User: The target is a DUF3892 domain-containing protein from Ignavibacteriota.

Target sequence: MFKVENNLQAGFKMSKWADFLISAIRYENELFKNSIAYLKVHPDLGTEIGAGYTWTKEEVINAMYDGKTFYTIIKEKTGEWKKGSIVALITRNGKSIITDSNSTDFDYFVNLREL

Starting minibinder: DEFVVEDRGDNLVFRVEVGDDVVLLPVFRDAPDEDYESQARILKRFLPLSDEEVERIIEEMKKYRR

Predicted complex (target, then binder):
Amino acid sequence: MFKVENNLQAGFKMSKWADFLISAIRYENELFKNSIAYLKVHPDLGTEIGAGYTWTKEEVINAMYDGKTFYTIIKEKTGEWKKGSIVALITRNGKSIITDSNSTDFDYFVNLREL
Amino acid sequence: DEFVVEDRGDNLVFRVEVGDDVVLLPVFRDAPDEDYESQARILKRFLPLSDEEVERIIEEMKKYRR
Repeated sequence: MFKVENNLQAGFKMSKWADFLISAIRYENELFKNSIAYLKVHPDLGTEIGAGYTWTKEEVINAMYDGKTFYTIIKEKTGEWKKGSIVALITRNGKSIITDSNSTDFDYFVNLREL
Repeated sequence: DEFVVEDRGDNLVFRVEVGDDVVLLPVFRDAPDEDYESQARILKRFLPLSDEEVERIIEEMKKYRR
């Protein structure tokens, strides 16, 4: 498991949004970008965003089945993070995808940067 | 019939199964209405639901917030 620690660069955060926050993704295949391999995940500390670690897609899926909540965070031009979207898990035809509210059949997160 | 709810204390997990397909919609219990609404709207991508049916599902989900 590969993990990277990052210190907080939070915008105006007043409360906890979820158990974990997702700031970035890396696709399995950078040419097709249809399946996520890794995500940068931070614990949500309430008014602060915790250090980021690299999780596999499977680790996120397992945590969601264990009842954990995930929210995306989006880096603004100023370098600050803002609230993104709540995350859901969809399993169709034996394949699982994780997404915010806009995906259909592919892993997809609106406006997330790539690792 | 519409969903199974797993109450995890700080989190609620709404699970919908239709045939072999599963949608898992976890939400922080204290989340704003917007988060419940966003999770419920994912069901339209999965089930042939009218806007009225989605609104009823949102209200039903919110009853578990307590």

Advisor: However plausible they look, all structures and binding effects here are computed, not measured.

User: Tell me whether V23I with L25V improves predicted affinity. In the binder's third strand, Val23 packs against target Ile90, and Leu25 grazes target Ala88.

Advisor: No, predicted affinity drops sharply, and no reliable pose emerges. Both mutations are conservative, so this strand may be sensitive to side-chain shape. The starting design remains the template, the best design so far.

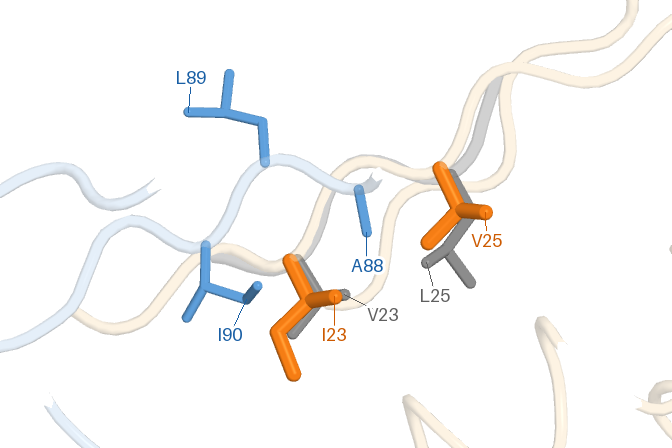
V23I and L25V near target Ala88, Leu89 and Ile90, with old side chains gray, new ones orange and target residues blue. Throughout, dashed lines are the polar contacts of just the one model drawn; the text follows the consensus of the predictions, so the two can differ.

User: Evaluate D35V with I42W, in the binder's first helix. Asp35 hydrogen-bonds to target Tyr71 and touches target Tyr71 and Ile86; Ile42 contacts target Ile90 and Ser101.

Advisor: It probably underperforms the template by far, with no dependable placement. Valine cannot make aspartate's hydrogen bond, and tryptophan may be too bulky.

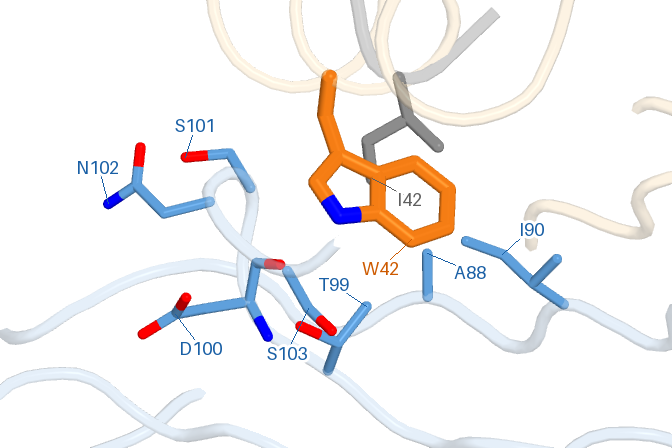
I42W laid onto the template's pose, near target Ala88, Ile90 and Ser101.

User: Is L24S with R45I better, worse or the same? Binder Leu24, in the third strand, packs against target Tyr65 and Leu89 and pairs backbones with the latter. Helix residue Arg45 touches target Asn102.

Advisor: Much worse, by prediction. Ser24 keeps its contacts with target Leu89 but loses target Tyr65, while Ile45 touches target Asn102 and Thr104. Serine probably covers too little of a hydrophobic patch.

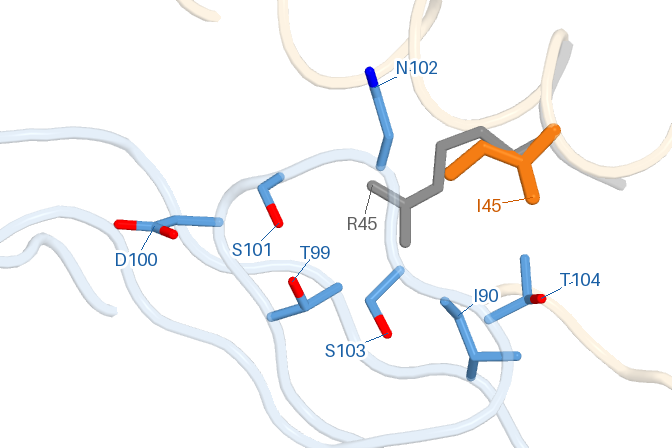
R45I near target Ser101, Asn102 and Thr104.

User: Should I expect L24N with L25N to boost binding? These leucines meet target Tyr65 and Leu89 and, faintly, Ala88.

Advisor: No, expect a steep decline. Asn24 keeps the backbone pairing but again lets go of target Tyr65, and Asn25 still only brushes target Ala88. Polar amides likely suit these nonpolar surroundings poorly.

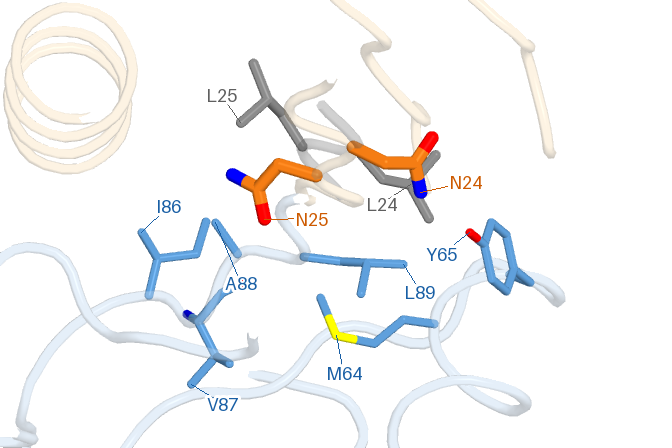
L24N and L25N near target Tyr65, Ala88 and Leu89.

User: Does F28Y with Q39E improve affinity? Binder Phe28, in the third strand, rests on target Lys16. Helix residue Gln39 touches target Ile86 and hydrogen-bonds to the backbone of target Val87.

Advisor: No, predicted affinity falls greatly, and the pose is uncertain. Glutamate may bring an unpaired charge against a hydrophobic residue, though tyrosine's added hydroxyl could also matter.

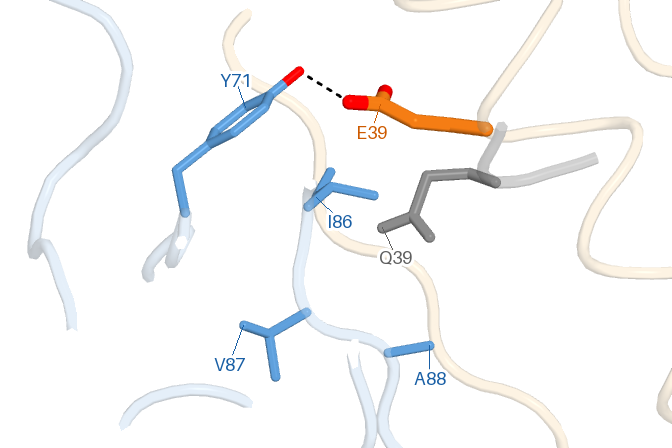
Q39E near target Tyr71, Ile86 and Val87.

User: Evaluate L24Y with R45S. Binder Leu24 lies against target Tyr65 and Leu89, and Arg45 against target Asn102.

Advisor: It probably underperforms the template. Tyr24 retains both partners, and Ser45 adds a hydrogen bond to the backbone of target Asn102. The contacts don't readily explain the loss.

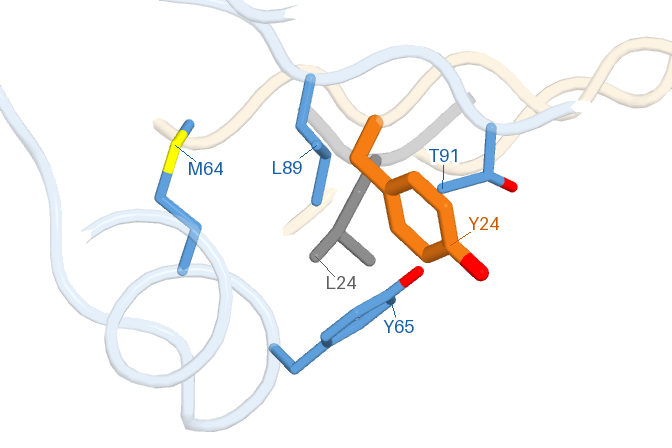
L24Y near target Met64, Tyr65 and Leu89.

User: Is F28H with F46Y better, worse or the same? Binder Phe28 contacts target Lys16, and Phe46, in the first helix, leans on target Arg92.

Advisor: Far worse in the prediction, without a trustworthy pose. Both rings become more polar and may lack suitable partners, but their effects can't be separated.

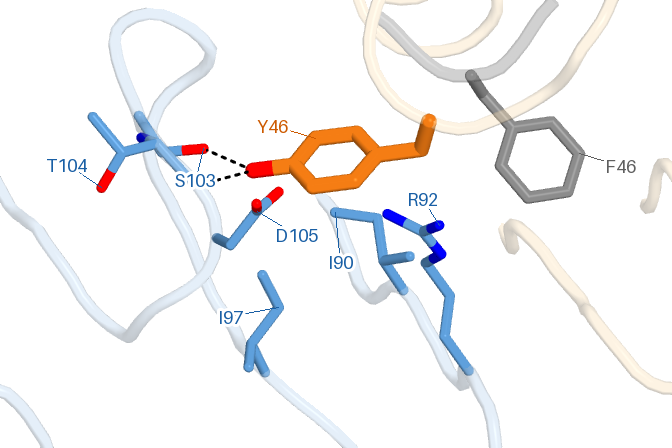
F46Y near target Ile90, Arg92 and Thr104.

User: Should I expect a boost from D35E with F46Y? Binder Asp35 hydrogen-bonds to target Tyr71, and Phe46 touches target Arg92.

Advisor: No, expect a large decline, with no convincing pose. Glutamate keeps the charge but may overshoot target Tyr71. Binder Tyr46 is suspect too, though neither of its variants isolates it.

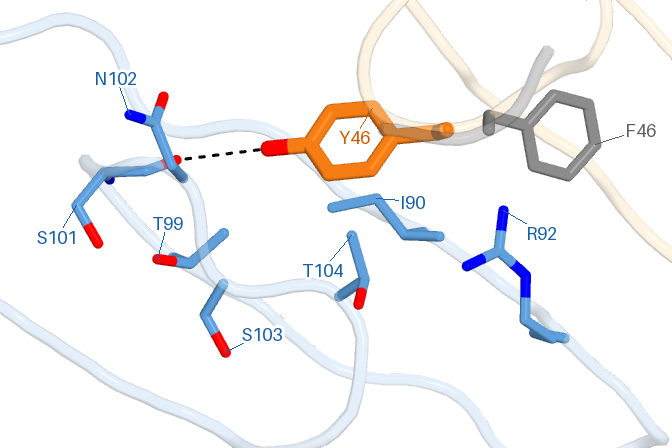
F46Y near target Ile90, Arg92 and Ser103.

User: Tell me whether P26D with D35Y improves affinity. Binder Pro26, in the third strand, packs against target Met64 and Thr69; Asp35 meets target Tyr71 and Ile86.

Advisor: No, predicted affinity drops heavily, and the binder has no clear placement. Asp26 may put a charge against methionine, while Tyr35 could crowd the spot a small acid occupies.

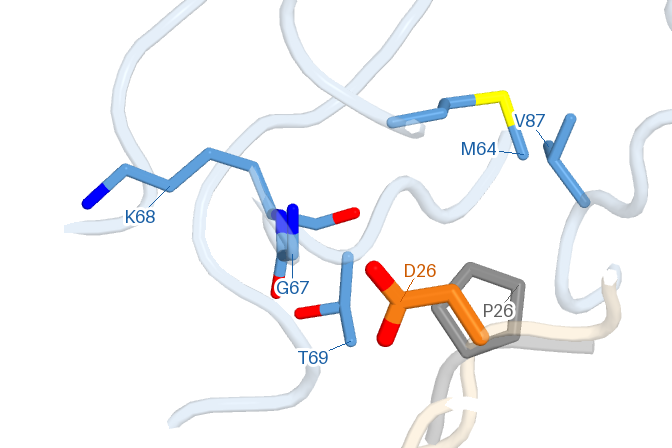
P26D laid onto the template's pose, near target Met64 and Thr69.

User: Evaluate V27I with R45E. Binder Val27, on the same strand, touches target Ile86, and Arg45 touches target Asn102.

Advisor: It probably falls far short of the template. Both new residues keep those partners, but binder Asp35 loses target Ile86, and binder Gln39 loses its hydrogen bond to target Val87. The larger isoleucine might displace the helix, or the charge reversal might be unfavorable.

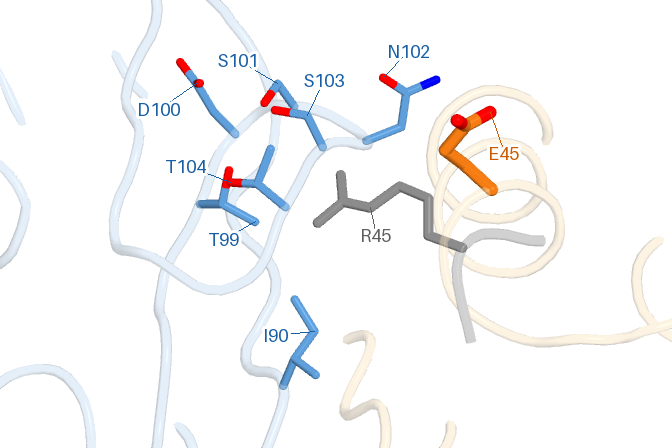
R45E near target Asp100, Asn102 and Thr104.

User: Is L24F with D35I better, worse or the same? Binder Leu24 contacts target Tyr65 and Leu89; Asp35 contacts target Tyr71 and Ile86.

Advisor: Much worse, as modelled. Phe24 preserves leucine's contacts. Ile35 still touches target Tyr71 but loses the hydrogen bond and the contact with target Ile86, which may explain part of the decline.

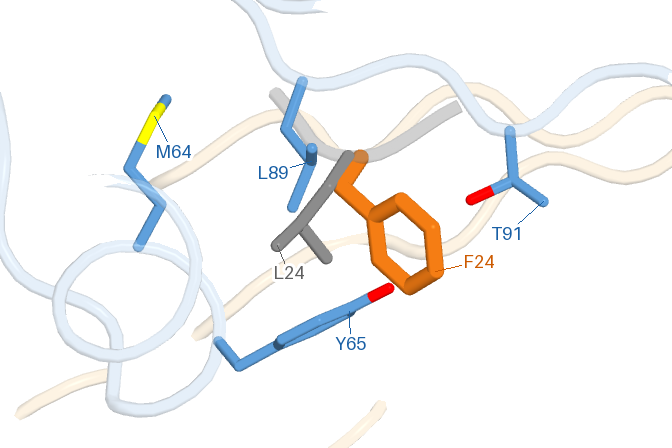
L24F near target Met64, Tyr65 and Leu89.

User: Should I expect R8K with N11D to boost binding? Binder loop residue Arg8 hydrogen-bonds to the backbone of target Asp66. Asn11, in the second strand, hydrogen-bonds to target Asp19, Thr69 and the Gly67 backbone.

Advisor: No, expect a major decline. The pose shifts, and both new residues only skim the target. Aspartate lacks asparagine's hydrogen-bond donor and probably repels target Asp19.

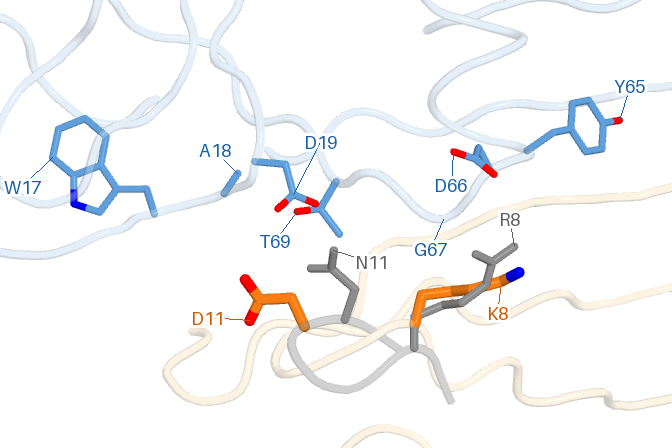
R8K and N11D near target Asp19, Asp66, Gly67 and Thr69.

User: Does N11M with D21Y improve affinity? Binder Asn11 makes those same hydrogen bonds. Asp21, in the third strand, touches target Arg92 and hydrogen-bonds to the backbone of target Asn93.

Advisor: No, predicted affinity drops steeply, leaving no credible pose. Methionine cannot replace asparagine's polar contacts, and tyrosine's bulk may add to the problem.

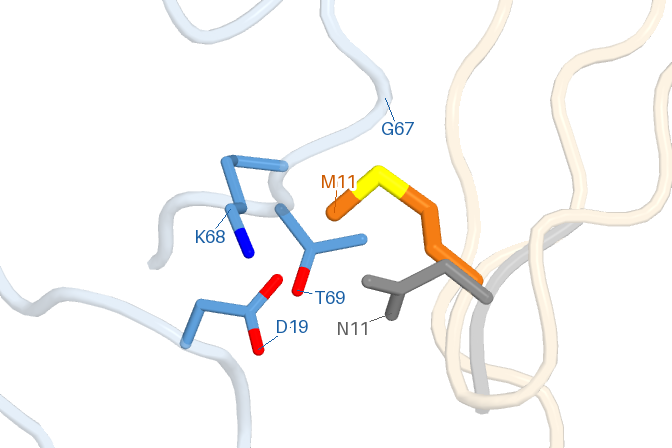
N11M laid onto the template's pose, near target Asp19, Gly67 and Thr69.

User: Evaluate V23S with I42Q. Binder Val23 and Ile42 both pack against target Ile90, and Ile42 also meets target Ser101.

Advisor: It probably underperforms the template badly. Ser23 hydrogen-bonds to the backbone of target Thr91, and Gln42 only grazes target Asn102. Neither covers target Ile90, and the new bond apparently can't compensate.

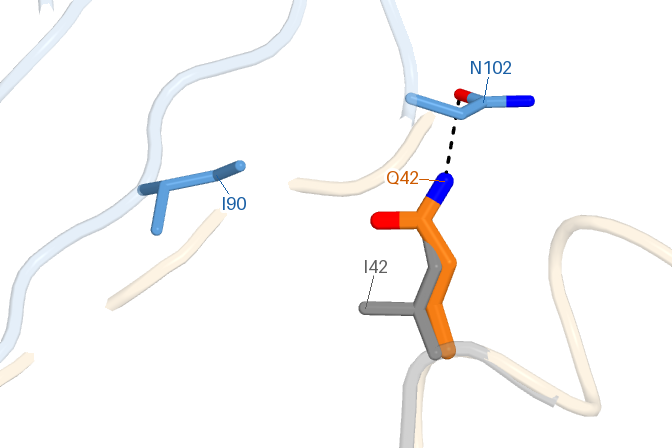
I42Q near target Ile90 and Asn102, with the old binder laid onto the new pose.

User: Is F28L with F46A better, worse or the same? Binder Phe28 rests on target Lys16, and Phe46 on target Arg92.

Advisor: Better, by prediction, so this variant becomes the template. Leu28 contacts target Lys16, Trp17 and Ala18. Ala46 packs against target Ile90 and Thr104, and its backbone hydrogen-bonds to target Arg92. Binder Glu34 gains a salt bridge with target Lys83, although binder Asn11 loses target Thr69. Removing the rings may let the binder settle closer, but neither mutation can be credited alone.

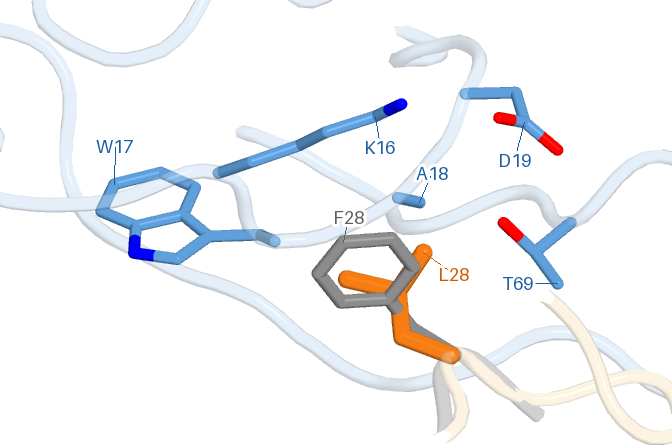
F28L near target Lys16, Trp17 and Ala18.

User: Should I expect a boost from Q39M with R45K? In this template, binder Gln39 has no consistent target contact. Arg45 hydrogen-bonds to the backbone of target Ser101, packs against target Thr104 and bonds to it through its own backbone.

Advisor: Yes, a boost is likely, and both mutations join the template. Met39 packs against target Ile86. Lys45 gives up those hydrogen bonds but stays positive and touches target Asn102 and Thr104. Binder Ser38 gains a hydrogen bond to target Ser85. Methionine's nonpolar contact plausibly helps, though its share is unknown.

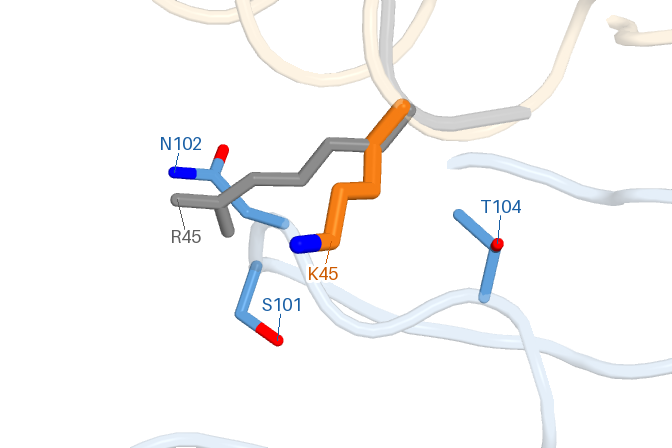
R45K near target Ser101, Asn102 and Thr104.

User: Tell me whether L28R with R41K improves affinity. Binder Leu28 lies against target Lys16, Trp17 and Ala18; helix residue Arg41 just brushes target Asn102.

Advisor: No, predicted affinity is about steady, so the template stays. Arg28 keeps all three contacts despite bringing a positive charge near target Lys16; its flexible carbon chain may stand in for leucine. Lys41 remains peripheral.

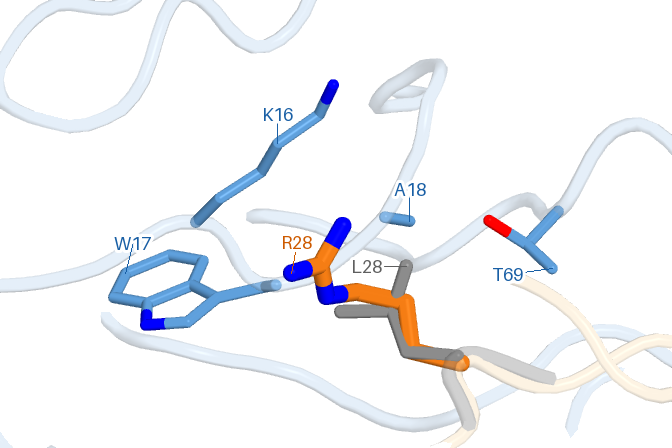
L28R near target Lys16, Trp17 and Ala18.

User: Evaluate D21A with R41E. Binder Asp21 now forms a salt bridge with target Arg92, and Arg41 grazes target Asn102.

Advisor: It probably matches the template and isn't carried forward. Ala21 still touches target Arg92, Glu41 makes little contact, and binder Asp20 gains a hydrogen bond to target Asn93. The salt bridge seems dispensable, or the new bond offsets its loss.

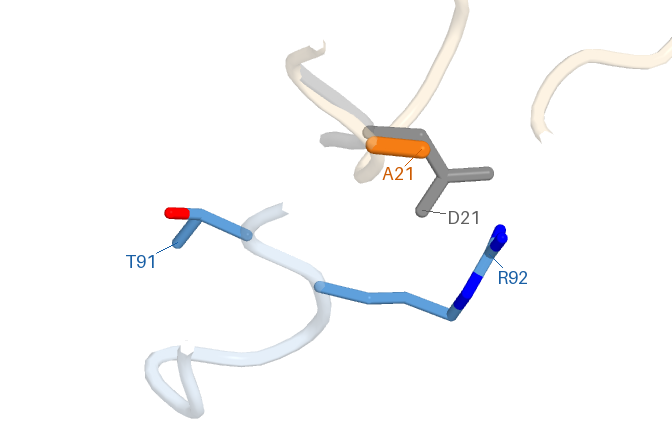
D21A near target Thr91 and Arg92.

User: Which design is best overall?

Advisor: The template carrying F28L, Q39M, K45 in place of Arg45 (R45K) and F46A. It is predicted to bind far better than the start, with a confidently modelled interface.

Final sequence: DEFVVEDRGDNLVFRVEVGDDVVLLPVLRDAPDEDYESMARILKKALPLSDEEVERIIEEMKKYRR

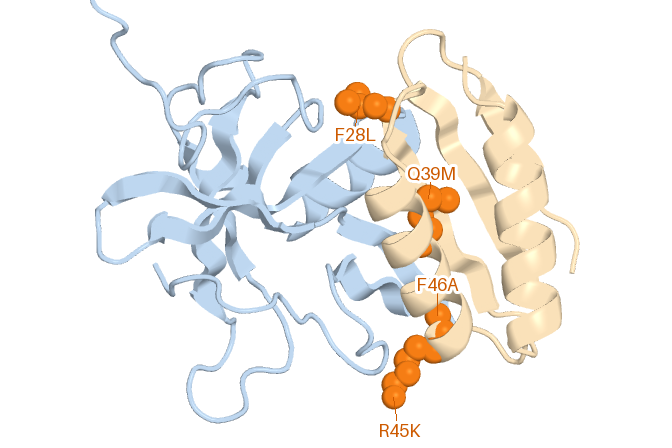
The final complex, with the target pale blue, the binder pale orange and side chains that differ from the start as orange spheres.

User: What does this target want from a binder?

Advisor: The predictions favor a strand whose Val22 and Leu24 pair backbones with target Thr91 and Leu89, lined with modest nonpolar side chains. Binder Val23 covers target Ile90, Leu24 meets target Met64, Tyr65 and Leu89, Pro26 meets target Met64 and Thr69, and Val27 meets target Ile86. At binder position 28, leucine or arginine fits against target Lys16 through Ala18.

On the binder's helix, they favor nonpolar Met39 and Ile42 against target Ile86, positive Lys45 by target Asn102 and Thr104, and small Ala46 by target Ile90. The favored polar anchors are binder Asp35 to target Tyr71, binder Asn11 to target Asp19 and Gly67, and binder Arg8 to target Asp66. Binder position 41 looks tolerant, and position 21 accepts alanine.

Since mutations come in pairs, individual effects remain inferences. Still, the predictions argue against polar residues at binder positions 23 to 26 or 42, aromatic rings at 24, 28, 42 or 46, acids at 39 or 45, and replacing Asn11 or Asp35.